# Designing a minibinder for a Bacteroidales lysozyme

The site on this Bacteroidales lysozyme poses a mixed chemical problem: greasy, largely helical surface lies beside positively charged side chains. Our two-helix, 83-residue minibinder has to cover the first while accommodating the second. Every structure here is computed, and every binding outcome is a prediction from a modeled interface, not a measurement.

Target sequence: MRWLLSLVALLTVLVGNASNTGRHRSSLMALDPFERACVLIRHYETLHTPAHWPTIAYGHVVKKGEKYQKRQYSHAEADRILRKDLSTLCAYYRSYGRDSLLLACLAYNVGSGRIRNSALLKKLRSGNRDIQKEYVSFCRYKGKTRKQLYRRRLMELALFFDG

Starting binder: MRRREEEDRRRRDLELIAEVFVEALELLQSRFKRRLRKIARETPDPEEARRRIRKLARFFKERFEELREDKEEVEDELAEESR

A model of the two together, with the target as the first chain:
Amino acid sequence: MRWLLSLVALLTVLVGNASNTGRHRSSLMALDPFERACVLIRHYETLHTPAHWPTIAYGHVVKKGEKYQKRQYSHAEADRILRKDLSTLCAYYRSYGRDSLLLACLAYNVGSGRIRNSALLKKLRSGNRDIQKEYVSFCRYKGKTRKQLYRRRLMELALFFDG
Amino acid sequence: MRRREEEDRRRRDLELIAEVFVEALELLQSRFKRRLRKIARETPDPEEARRRIRKLARFFKERFEELREDKEEVEDELAEESR
């Protein structure tokens, strides 16, 4: 029992140090989960430049039939595109209930096609909440595991998955 | 004027992401505490309870450290934006 209290105290100190910037949170504490997801996506994707074409804004890949042009998009334009895309993905995963935003964030980054028929979705549909391994496995880019993507998956789990 | 608006927006975005990292750490702590209490309630064998608690603690410690590193990167960015 004593070693457990020491571990809880250690983790409390780690969280307490992380909360040093929390004094600014009094005006920001009420961010709903969708707003948190937008903030997170803007952080990881950053505003793309025309050199990234056909990817624009905050990571939107231009699809056939869309009328976007190869140019610099403003932050306001990029935010509108992001919010439309994320809302569409949340609706796409609506049947997953409390997990819809998590899946929308993942699909925003990796595409819904990669998630289709995955072990992650099979587990979620069956009510199995032990999905961290499956979720963080979406950390590859061009066949290589990327540490930054792995960390992004962990942040998404922390914010949006209540196991 | 537009330059000042862009600088204000960038500062606000950095403050928001810092708050999101703090929220993530607080959510992880809450989940850790909840699961710790569940082990205590449901695991009568002390040796098995200790094994489960050690596994849980290692998992959460790793998650806290990784998020803390990301938060420090954002805080360093905020300090640069203030200069």

Each round makes replacements in the running best. Residues belong to the binder unless assigned to the target.

Round 1. L27R replaces a first-helix leucine that rests on target Leu159. The predicted result is a gain over the running best, so we keep it. Arg27 lies against target Ala158 and Leu159, though near the like charge of target Arg36. Its long stem may cover this patch well, but salt bridges also change elsewhere, leaving the cause uncertain.

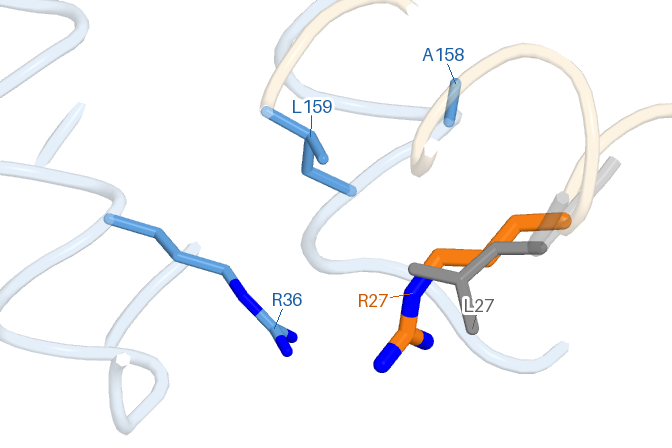
L27R beside target Arg36, Ala158 and Leu159, with the old side chain gray, the new one orange and target residues blue. Dashes in these pictures mark polar contacts in a single prediction; a bond that most other predictions lack is treated as absent in the text.

Round 2. R31S shortens a first-helix arginine that hydrogen-bonds to the backbone of target Gly163. In the prediction, it leaves affinity about unchanged, and Arg31 stays. Serine finds no lasting partner, suggesting that this bond at the target's chain end contributes little.

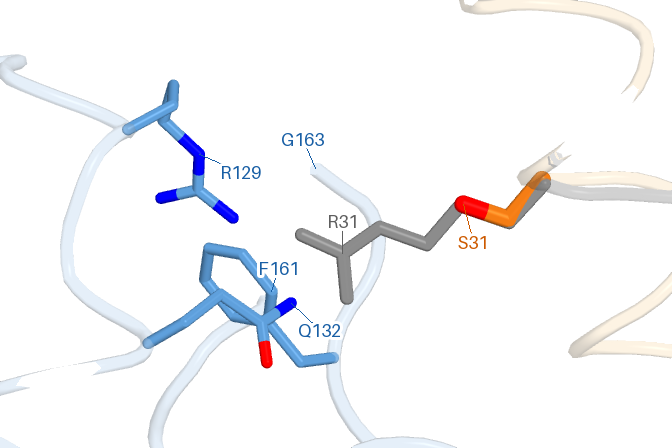
R31S with target Gln132, Phe161 and Gly163.

Round 3. R12M and R58W replace one arginine in each helix, neither in steady contact with the target. Together they give a severely compromised predicted affinity and are dropped. No reliable bound arrangement emerges, and the contacts do not explain why.

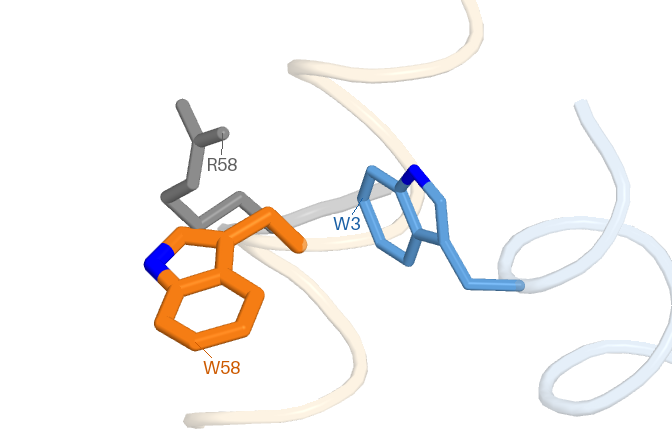
R58W overlaid on the earlier pose, near target Trp3.

Round 4. F59V removes a second-helix ring that leans on target Gln132. The variant's predicted binding falls far below the running best, so Phe59 stays. The binder has no convincing placement. Valine may be too short to replace the ring, and its branching also suits helices poorly.

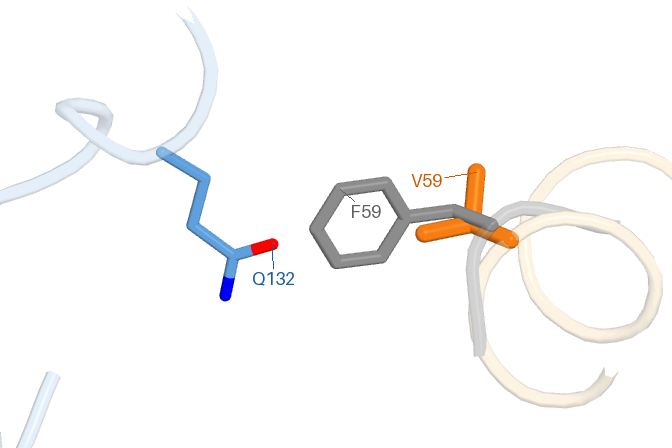
F59V overlaid on the earlier pose, near target Gln132.

Round 5. I53M changes a second-helix isoleucine touching target Leu4. The binder is predicted to outperform the running best, and we adopt it. Met53 only grazes target Leu4, while Leu28 gains contact with target Ala158, and Glu6 and Arg9 lose hydrogen bonds to target His75. Flexible methionine may let the helices settle differently.

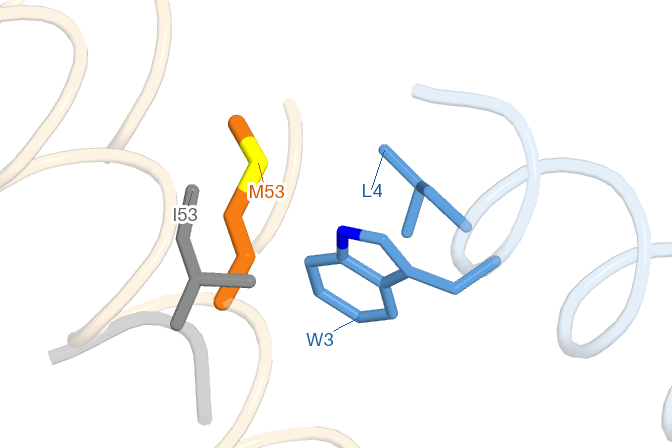
I53M with target Trp3 and Leu4.

Round 6. E6Q, R9Y and V22E all alter the first helix. Glu6 brushes target His75, Arg9 rests on it near target Arg42, and Val22 touches target Ala18. The modeled interface binds better, and all three carry forward. Gln6 still brushes the histidine, Tyr9 lies against it, and Glu22 has no steady partner. Relieving repulsion from target Arg42 could help, but no replacement is isolated.

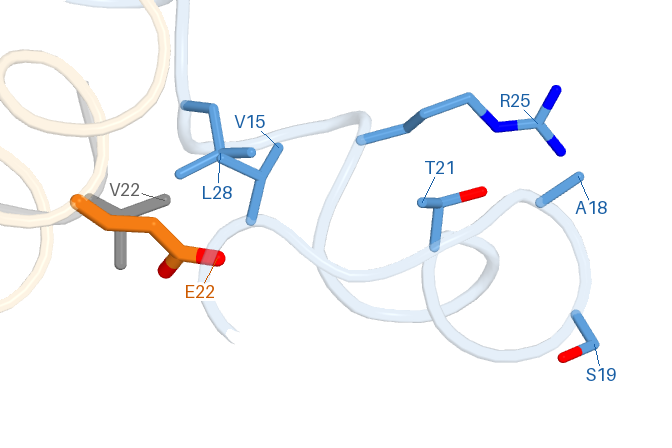
V22E with target Val15, Ala18 and Arg25.

Round 7. Q29I, R31S and R63V come together. Gln29 touches target Val15, Arg31 bonds to the backbone of target Leu157, Ala158 and Phe161, and second-helix Arg63 touches target Leu154. The prediction is a large loss, and we discard them. Ile29 adds target Leu11, Val63 retains its partner, and Ser31 has none. R31S alone was tolerated earlier, so the other replacements or the changed background may be responsible.

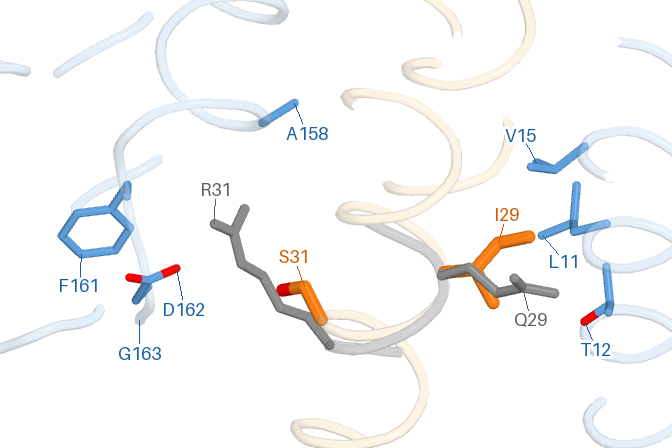
R31S and Q29I with target Leu11, Val15, Ala158 and Phe161.

Round 8. F32M replaces a first-helix ring lying on target Leu11. This keeps predicted affinity about level, so Phe32 stays. Methionine touches target Val15 instead, apparently trading one greasy contact for a comparable one.

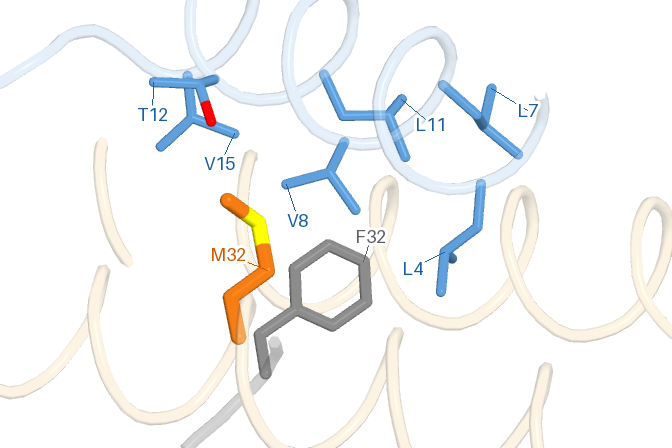
F32M with target Leu11 and Val15.

Round 9. L16V, F21K and R27Y change the first helix, where Leu16 touches target Val39, Phe21 target His43 and Met155, and Arg27 target Leu159. Predicted affinity is badly compromised, and none is kept. All three retain those partners, and Lys21 even hydrogen-bonds to target Tyr44, but Val20 loses target Val39. Partly burying lysine's charge is one plausible cost.

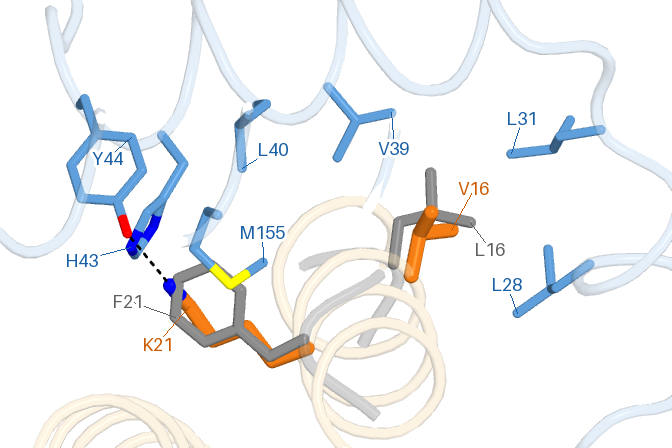
F21K and L16V with target Val39, His43, Tyr44 and Met155.

Round 10. R27M removes the charge from the residue lying on target Leu159 near target Arg36. Predicted binding underperforms the running best, so Arg27 stays. Methionine keeps the leucine contact, although Glu23 loses its own. Since arginine beats both leucine and methionine, its charged tip may matter, perhaps by positioning Glu23 one turn away.

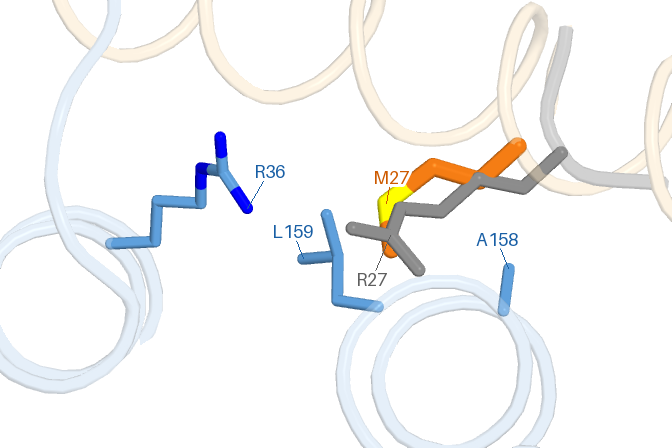
R27M with target Arg36, Ala158 and Leu159.

Round 11. R50Q replaces a second-helix arginine touching target Met1. The binder is expected to perform like the running best, which stands. Glutamine only skims target Met1 and Trp3, suggesting that this edge contact matters little.

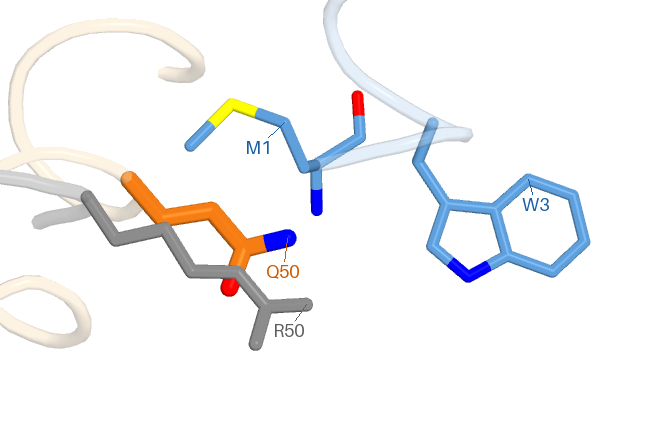
R50Q with target Met1 and Trp3.

Round 12. A24N and Q29R alter first-helix residues resting on target Leu159 and Val15, respectively. The modeled interface binds worse, and both are dropped. Arg29 keeps its partner, but Asn24 makes only glancing contacts. The binder shifts, parting Ile17 from target Leu40 and Val20 from target Val39 and Leu159. A larger, polar residue may fit poorly at position 24.

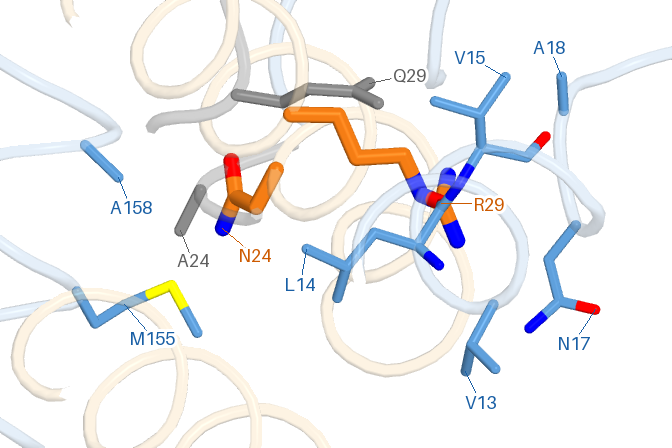
Q29R and A24N with target Val15, Met155 and Ala158.

Round 13. D13I replaces a first-helix aspartate that forms a salt bridge with target Arg42. The predicted result is a large loss, so Asp13 stays. No dependable pose is found. Isoleucine cannot pair with arginine, and that pairing probably anchors this end of the helix.

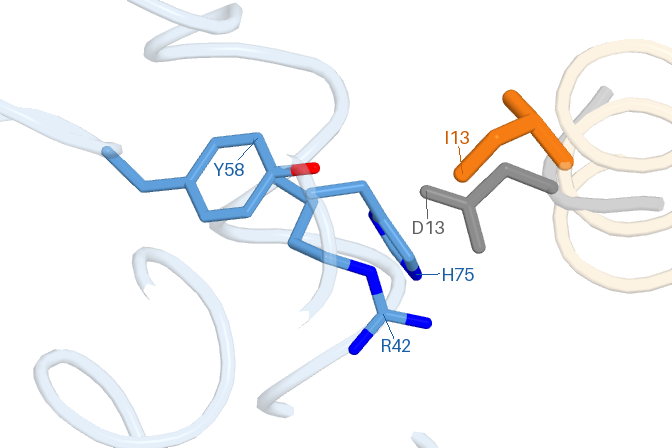
D13I overlaid on the earlier pose, with target Arg42, Tyr58 and His75.

Round 14. F64I and D70A change the second helix. Phe64 touches target Leu11, while Asp70 hydrogen-bonds to target Tyr44 and pairs with target Arg151. The combination raises predicted affinity, and both carry forward. Ile64 grazes target Val15, Ala70 rests on target Arg151, and Ala24 regains target Met155. Smaller side chains may permit closer seating, while nearby glutamates still satisfy the arginine.

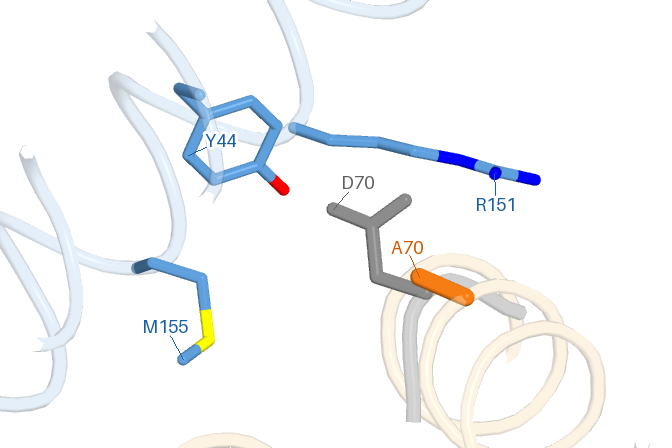
D70A with target Tyr44, Arg151 and Met155.

Round 15. Y9L, E22Y and A24L alter the first helix. Tyr9 hydrogen-bonds to target Arg42 and touches target His75, Glu22 skims the loop around target Asn20, and Ala24 meets target Met155 and Leu159. Predicted affinity is heavily compromised, and we discard them. Leu9 loses the hydrogen bond, Tyr22 bonds to the loop's backbone, and Leu24 adds target Ala158. The binder shifts, with the same losses at Ile17 and Val20 as in round 12, hinting that bulk at position 24 pries it out of place.

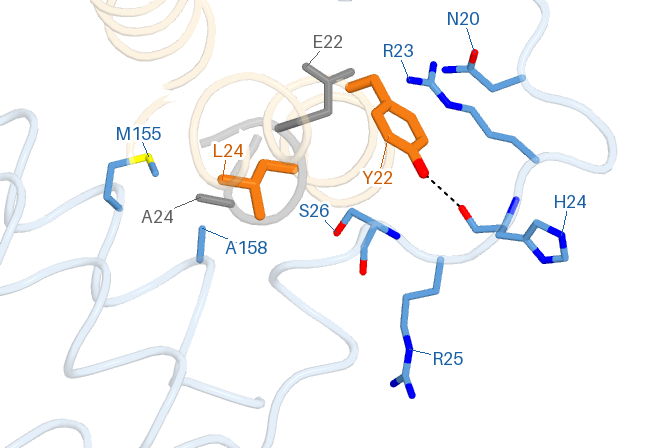
E22Y and A24L with target His24, Ser26, Met155 and Ala158, the old binder overlaid on the new pose.

Round 16. F32I, R68Y and A70N span both helices. Phe32 touches target Leu11, Arg68 bonds to the backbone of target Val15, and Ala70 rests on target Arg151. Predicted binding falls far short of the running best, and none is kept. Ile32 loses contact, Tyr68 trades the hydrogen bond for packing against target Asn17 and Ala18, and Asn70 bonds to target Arg151. The lost contacts, or renewed bulk at position 70, could be responsible.

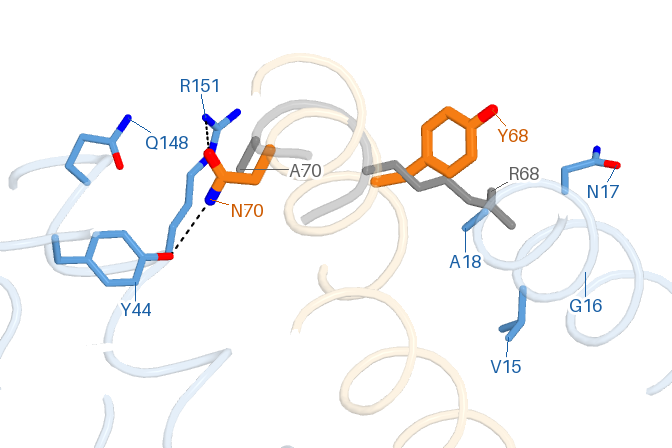
R68Y and A70N with target Val15, Asn17, Ala18 and Arg151.

The overall best comes from round 14 and carries E6Q, R9Y, V22E, L27R, I53M, F64I and D70A. It is predicted to bind far better than the starting design.

Final binder: MRRREQEDYRRRDLELIAEVFEEALERLQSRFKRRLRKIARETPDPEEARRRMRKLARFFKERIEELREAKEEVEDELAEESR

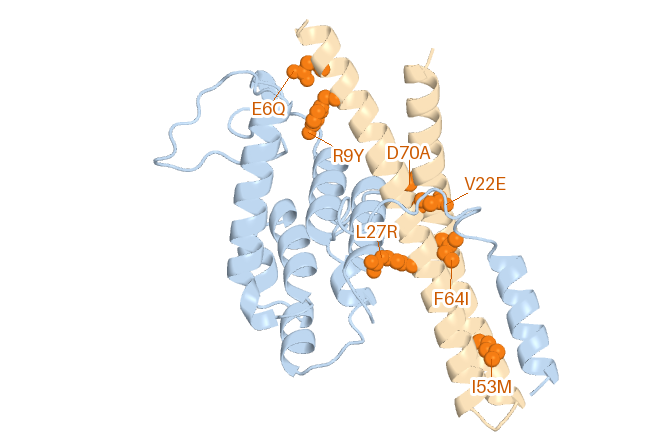
The final complex, with the target pale blue, the binder pale orange and side chains differing from the start as orange spheres.

For this target, the predictions favor a nonpolar center. Leu16, Ile17, Val20, Phe21, Ala24 and Leu67 together cover target Val39, Leu40, Leu154, Met155 and Leu159. Phe59 against target Gln132 is worth preserving, and position 32 accepts phenylalanine or methionine.

Around that center, they favor acids facing the target's arginines: Asp13 for target Arg42, Glu23 for target Arg36, and Glu66, Glu69 and Glu73 for target Arg151. Arginine is preferred at position 27 despite the like charge nearby, and methionine over isoleucine at 53.

The predictions argue against removing the acid at 13 or shrinking Phe59 to valine. More tentatively, because the evidence comes from combined replacements, they favor tyrosine at 9 and small residues at 24 and 70, and discourage a positive charge at 21.